# Minibinder design against a DNA alkylation repair protein

The target was a DNA alkylation repair protein from the Terrabacteria group.

Target sequence: MEKNRKILEKIYNEFNKLGMASNAKAREQVQRKIYPELPSDNDQLMELFDFLVSVEEWRLFWLVTMWIKRRKELYKLKYMSYYEKWLYNYINHWGTCDVFCYRVLNPMVDKYPQLFQNVLKWTDSTKTYVRRAAPVSLLKSNRSFTVNCSFEKVYTIAEKLKHDDEIHVQKGVGWLLKYAYLSYPEKIYNYLKNNVNNLPRTIFRYALEKAPQDIKEELMSL

Starting binder sequence: MTISIEEEIEIFEFFVTTLIEDIIEDNDDDDDDDDDDEIQENIQDLIKHYKDEFNDFLNEYISQ

Structure prediction before any mutation:
């Protein structure tokens, strides 16, 4: 732990040299300077990352998630307990939620289909951004946002969250359905038509953003 | 509300630019063709999505 505190101090010293800047150039300069000092052992590296995330500072969160994204060797089931700990304890904003989903949770869920059980459990949380992470973790956004999972997984998540009162959760569900429409246009059309009175208008409006205009007009008139 | 409006604006720029840069980085594998148009469309969709998040923050902030 003393070694981890020394690394934290060095990270902040490097940011301080850049005038507390948080832009992309500053973050990249800091990561390049600090990277050689990171543990080479992955278990020790994850212990360091857990410590850095626990500070609850978004620049540290950015560094940790960027190092995971670029190394890719940390996308292993043995580390999923760290990722869920971070989701439940430290994700408290749409930005940290969506960056964490893009950089960590989606790659994990895409690589390990059994993790859908974890995604489904997130929909039962009392925490807004844990529930939002369920639909957003199913979005893959490499070349374009896509939904590569089955329609049945999309349907299950949408049904669990269809009555959620939190706008930030509704937007996550709507975002999922929007891109699921591109993958499953007939099935999503039927789902939306059958749920006109059961979906919050935010979900419904988001879900139709990629639909042809005549379909959008038909469903919005209901 | 645990953060100021100035902090929320900074965080908004930070996370939106982070996702844009990640999308650009993930699509920078080989090409000089029409991927630029697709990437730009995806960036615009992302900006539109997060504009609603920022507007909701402003509405809550003003209502307090």
């Amino acid at each position: 732990m003393e070694k981890n505190r020394k690394i934290l101090e060095k990270i902040y010293n490097e940011f301080n040299k850049l005038g507390m800047a948080s832009n992309a150039k500053a973050r990249e300069q800091v990561q390049r300077k600090i990277y050689p000092e990171l543990p080479s052992d992955n278990d020790q590296l994850m212990e360091l990352f857990d410590f850095l995330v626990s500070v609850e500072e978004w620049r540290l969160f950015w560094l940790v998630t960027m190092w995971i994204k670029r190394r890719k060797e940390l996308y292993k089931l043995k580390y999923m307990s760290y990722y869920e700990k971070w989701l439940y304890n430290y994700i408290n904003h749409w930005g940290t939620c969506d960056v964490f989903c893009y950089r960590v949770l989606n790659p994990m869920v895409d690589k390990y289909p059994q993790l859908f059980q974890n995604v489904l459990k997130w929909t039962d949380s009392t925490k807004t951004y844990v529930r939002r992470a369920a639909p957003v973790s199913l979005l893959k956004s490499n070349r374009s946002f896509t939904v590569n999972c089955s329609f049945e997984k999309v349907y299950t998540i949408a049904e669990k969250l269809k009555h959620d009162d939190e706008i930030h959760v509704q937007k996550g569900v709507g975002w999922l359905l929007k891109y699921a429409y591109l993958s499953y246009p007939e099935k999503i059309y039927n789902y939306l038509k059958n749920n006109v009175n059961n979906l919050p208008r935010t979900i419904f409006r988001y879900a139709l953003e990629k639909a042809p205009q005549d379909i959008k007009e038909e469903l919005m008139s209901l | 509300m645990t953060i100021s409006i100035e902090e929320e604006i900074e965080i908004f720029e930070f996370f939106v630019t982070t996702l844009i840069e990640d999308i650009i980085e993930d699509n920078d594998d080989d090409d000089d063709d029409d991927d630029d148009d697709e990437i730009q469309e995806n960036i615009q969709d992302l900006i539109k999505h997060y504009k609603d998040e920022f507007n909701d923050f402003l509405n809550e902030y003003i209502s307090q």

All structures and binding effects described here were predicted by computation, and none was measured.

## 1. E53->Y

Predicted binding became much stronger with E53->Y, in the binder's second helix. The glutamate had touched target W94, formed a salt bridge with R132 and hydrogen-bonded to H168. Tyrosine packed against all of these, reached K171 and Y206, and hydrogen-bonded to R132. Its ring probably filled this aromatic and basic pocket better while keeping a polar tip. This mutant became the reference, the design to beat.

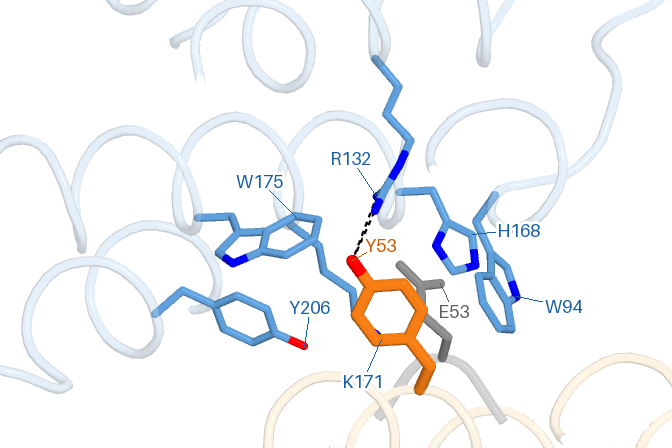
E53->Y near target W94, R132, H168 and Y206, with the old side chain gray, the new one orange and target residues blue. Here and below, any dashes link polar atoms that lie close in one sampled model; some don't hold up in repeat predictions, and the text doesn't count them.

## 2. L19->M

The first-helix replacement L19->M left predicted binding essentially unchanged. Leucine had rested against target D98, V99 and Y102, and methionine kept V99 and Y102. Either hydrophobic chain seemed adequate, and the reference was retained.

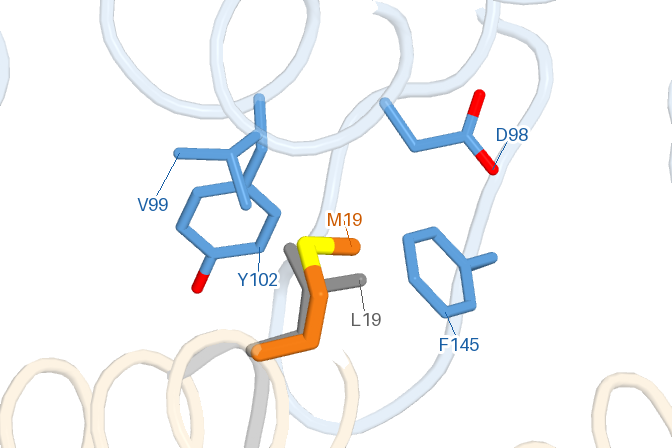
L19->M beside target D98, V99 and Y102.

## 3. F12->I, L19->K, D30->S, D45->L

Together, F12->I, L19->K, D30->S and D45->L were predicted to be severely damaging. The mutant could not be placed reliably on the target, so its contacts were unknown. In the reference, binder F12 had touched target W94, L19 had covered V99 and Y102, loop residue D30 had paired with R143, and D45 with K178 and K210. Adding charge at a hydrophobic contact and removing it opposite lysines were plausible causes, though neither was isolated.

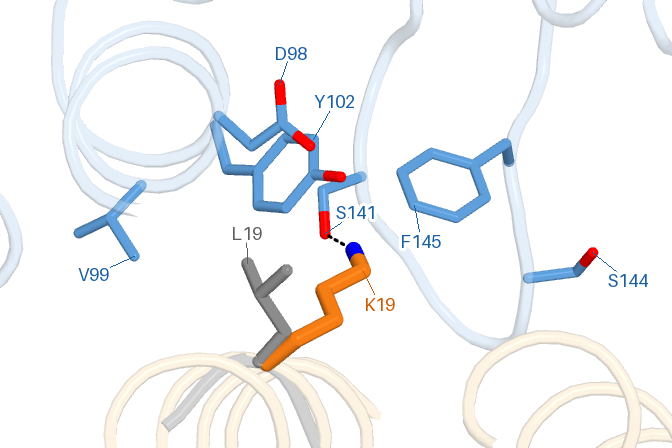
L19->K with target D98, V99, Y102 and F145.

## 4. E25->D

Shortening a first-helix acid through E25->D made no appreciable difference to the score. Glutamate had formed salt bridges with target K69 and R70, whereas aspartate reached only K69. The R70 pairing appeared dispensable, and the reference stood.

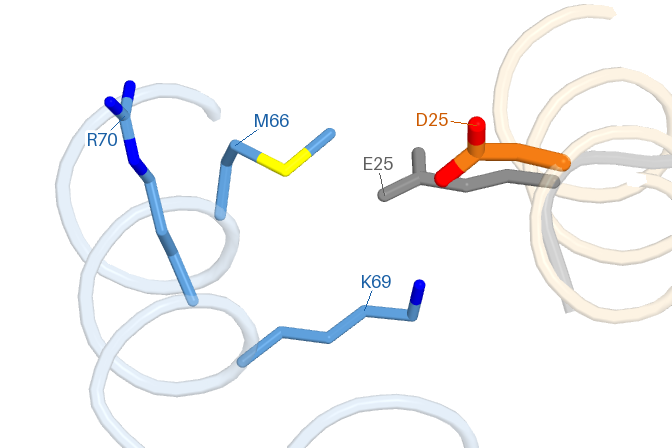
E25->D near target K69 and R70.

## 5. F15->Y, I23->L, E25->D, D56->V

The modelled interaction got far weaker with F15->Y, I23->L, E25->D and D56->V. Binder F15 had lain against target W58, G95 and T96, and tyrosine exchanged W58 for H93. Position 23 lost its packing against target Y102 and F145, making a backbone hydrogen bond to Y102 instead. Binder D25 had no lasting partner, and V56 gave up the salt bridge to target K171. Since E25->D alone had been neutral, suspicion fell on the other replacements.

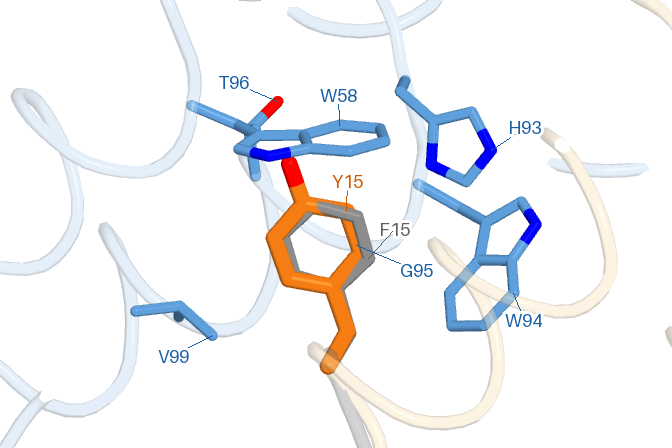
F15->Y among target W58, H93, G95 and T96.

## 6. I11->L, F15->W, Y50->N, D56->T

The combination I11->L, F15->W, Y50->N and D56->T was expected to reduce affinity sharply. Binder L11 made fuller contact with target W58 and H93, but W15 left W58 and T96 for W94 and D98. Binder Y50 had packed against target W94 and W175 and hydrogen-bonded to D98, while the smaller asparagine only grazed W94. Threonine at 56 turned the salt bridge with target K171 into a hydrogen bond. Disrupted aromatic packing may have mattered most, but the effects could not be separated.

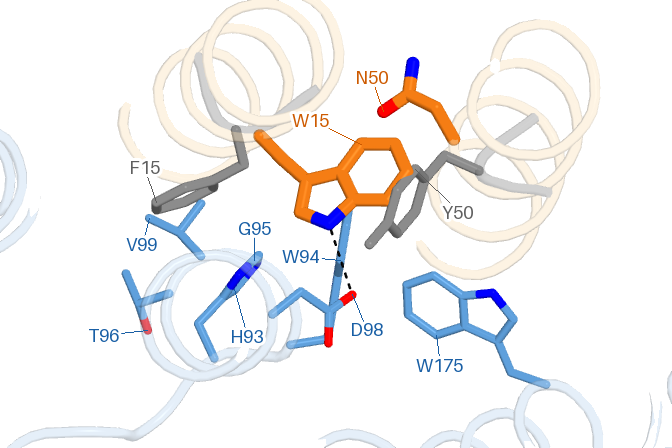
F15->W and Y50->N around target W94, G95, D98 and W175.

## 7. D30->S

In the binder's loop, D30->S was predicted to be tolerated, with no gain to carry forward. Serine only brushed target R143, which had formed a salt bridge with the aspartate. This replacement was therefore unlikely to explain mutant 3 on its own.

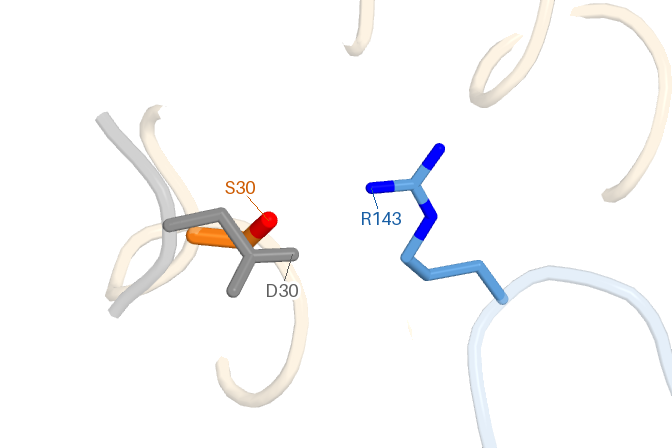
D30->S next to target R143.

## 8. E25->A

With E25->A, predicted binding stayed level and the reference did not change. Alanine lost the salt bridges to both target K69 and R70. Like mutant 4, this suggested that the charge at binder position 25 contributed little.

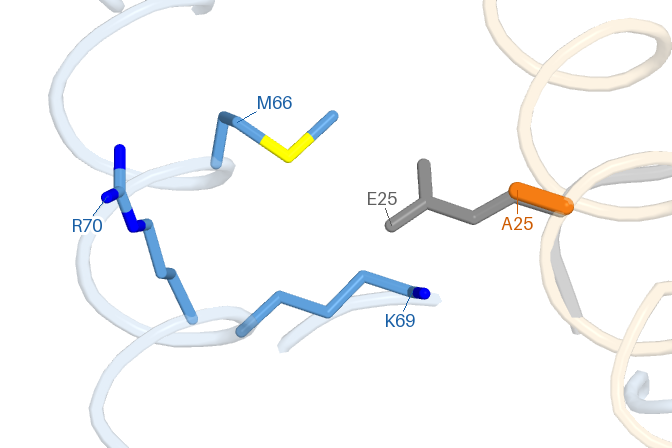
E25->A opposite target K69 and R70.

## 9. D52->F

The second-helix mutant D52->F was greatly inferior by the score. Aspartate had formed salt bridges with target K171 and R205 and a hydrogen bond with Y206. Phenylalanine lay against R205 and Y206 but could make none of those bonds. This basic patch apparently needed a carboxylate more than a ring, even though a ring had helped at neighbouring binder position 53.

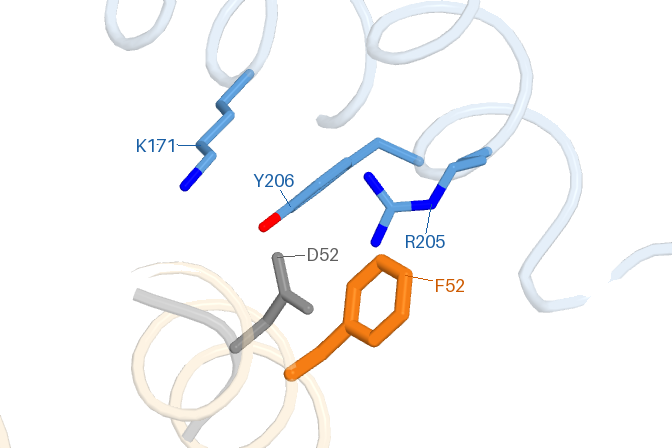
D52->F beside target K171, R205 and Y206.

## 10. F14->V

Predicted affinity hardly moved with F14->V in the first helix, so the reference remained. Phenylalanine had covered target R27, W58 and W62, whereas valine touched only W58. New hydrogen bonds from binder E10 to target S22 and from binder N42 to target S144 may have compensated.

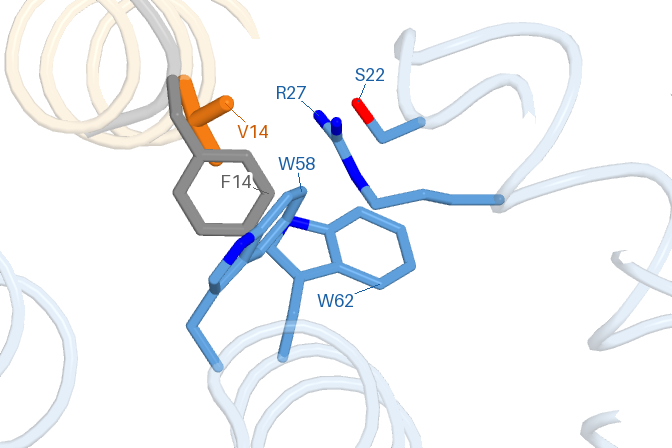
F14->V near target S22, R27, W58 and W62.

## 11. E38->P

The second-helix replacement E38->P scored about the same as the reference and was not kept. Both side chains made only glancing contact with target R143, although binder D35 lost its salt bridge to that arginine. Proline usually disrupts helices, but may have been accommodated because it lay near the start of this one.

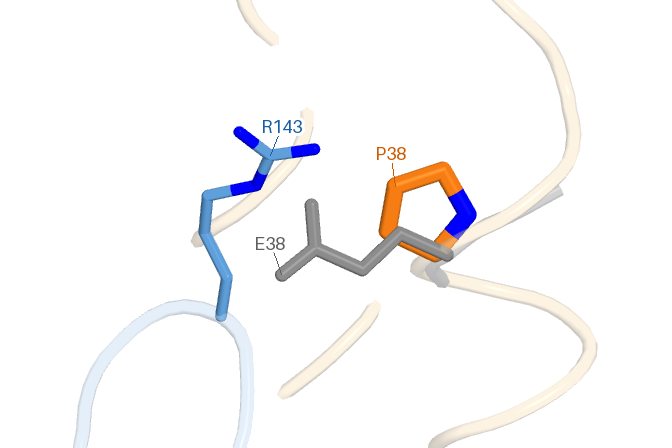
E38->P close to target R143.

## 12. I3->R, V16->T, L19->M, H49->Q

Combining I3->R, V16->T, L19->M and H49->Q was expected to enhance affinity. Near the binder's N-terminus, R3 just reached target H93. Binder T16 touched target W94 less than valine had, and M19 preserved the contacts with D98, V99 and Y102. In the second helix, Q49 kept histidine's packing against target W175 and Y206 and added a hydrogen bond to K178. That bond was a plausible contributor, but only L19->M had been tested alone, without benefit. The whole set was carried forward as the new reference.

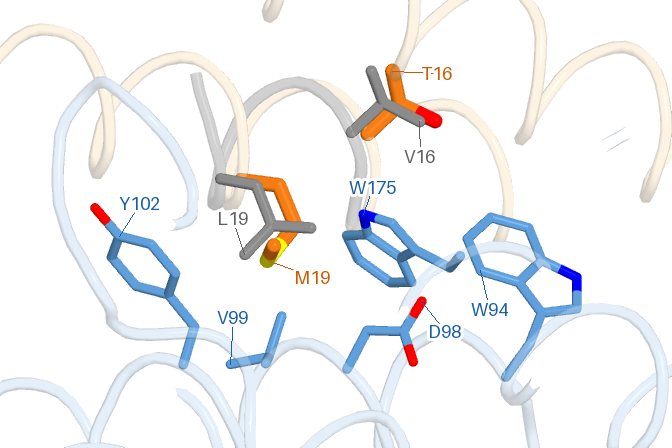
L19->M and V16->T with target W94, D98, V99 and Y102.

## 13. M19->Y, E38->Q, N42->Y, Y53->D

Predicted binding was much weaker after M19->Y, E38->Q, N42->Y and Y53->D. Binder Y19 traded target V99 for W175. Binder Q38 and Y42 both reached target F145, but position 42 lost its hydrogen bonds to Y179 and K210. Aspartate at 53 paired with target K171 while losing R132 and Y206. In light of mutant 1, removing that tyrosine probably explained part of the decline.

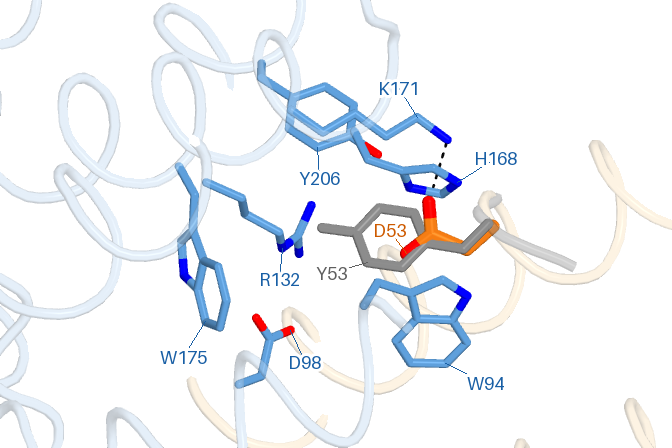
Y53->D among target W94, R132, H168, K171 and Y206.

## 14. R3->I, I11->Y, F14->L, Y53->W

The set R3->I, I11->Y, F14->L and Y53->W was predicted to be highly damaging. Binder position 3 remained marginal, Y11 lost target W58, and L14 kept only W58. Tryptophan at 53 gained target W175 and a hydrogen bond to Y206, but lost H168 and the hydrogen bond to R132. Binder D52 also lost its salt bridge with target K171. The larger ring may have fitted the pocket poorly, although the accompanying replacements left this uncertain.

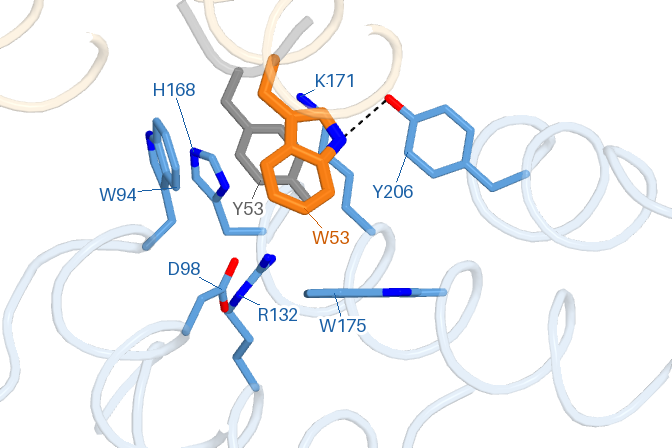
Y53->W among target W94, R132, H168, K171 and W175.

## 15. D22->T

The modelled interaction was about as strong with D22->T, in the first helix, and the reference was kept. Threonine still lay against target K69 and Y102 and replaced the salt bridge to R103 with a hydrogen bond. A small, neutral polar group seemed sufficient.

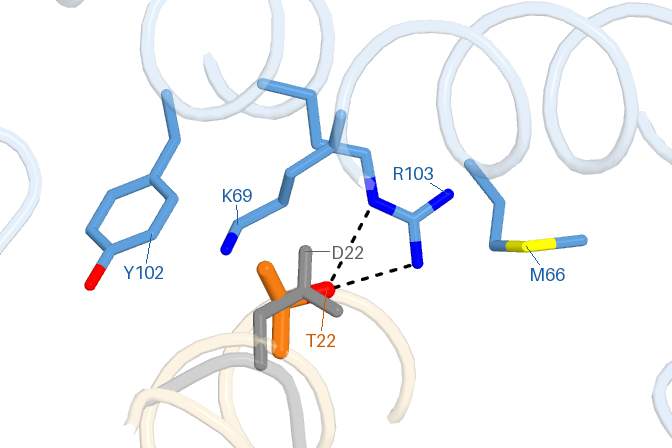
D22->T beside target K69, Y102 and R103.

## 16. D56->E

Lengthening a second-helix acid through D56->E had no clear effect on predicted binding. Glutamate preserved the salt bridge with target K171 and added contact with I167. Either acid appeared to serve, and the reference stayed in place.

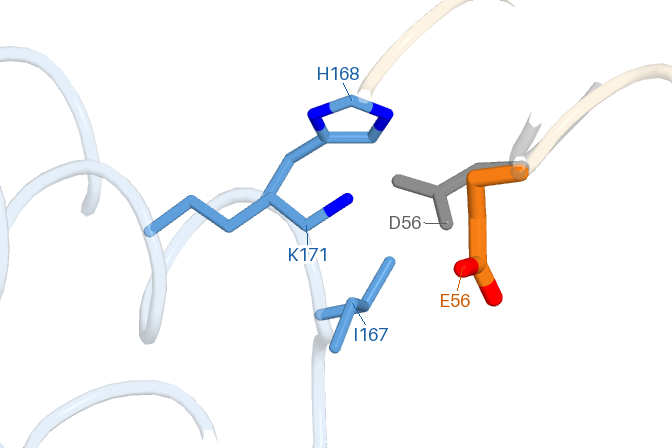
D56->E near target I167 and K171.

## What the predictions favored

The best design was mutant 12, which carried I3->R, V16->T, L19->M, H49->Q and E53->Y. Its interface was modelled with confidence, and its predicted binding was far stronger than that of the starting binder.

Final binder sequence: MTRSIEEEIEIFEFFTTTMIEDIIEDNDDDDDDDDDDEIQENIQDLIKQYKDYFNDFLNEYISQ

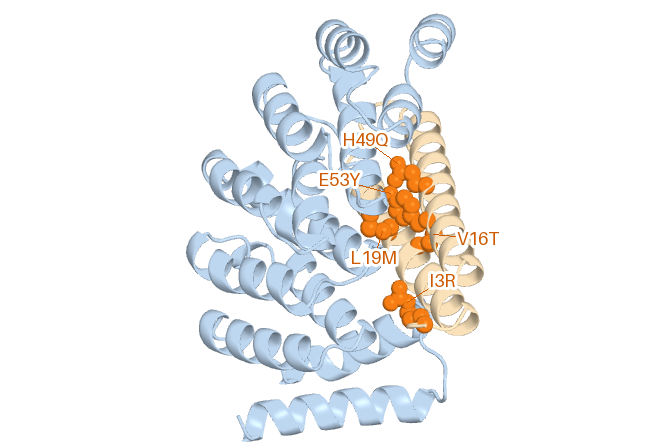
The final complex, with the target pale blue, the binder pale orange and side chains differing from the start as orange spheres.

The predictions most clearly favored tyrosine at binder position 53, in the target pocket formed by W94, R132, H168, K171 and Y206, with aspartate at 52 facing K171 and Y206. Each was supported by a single replacement.

Evidence from combined replacements was less direct. It favored binder F15 against target W58, G95 and T96, binder Y50 against target W94 and D98, and binder Q49 near target W175 and K178. Leucine or methionine suited position 19, over target V99 and Y102, and either acid suited position 56, opposite target K171. Binder positions 14, 22, 25, 30 and 38 accepted the individual changes tried.

The predictions argued against trading the acid at binder position 52 for a hydrophobic ring or returning 53 to glutamate. More tentatively, they discouraged aspartate or tryptophan at 53, enlarging F15, shrinking Y50, placing lysine at 19 and removing the charge at 45 or 56.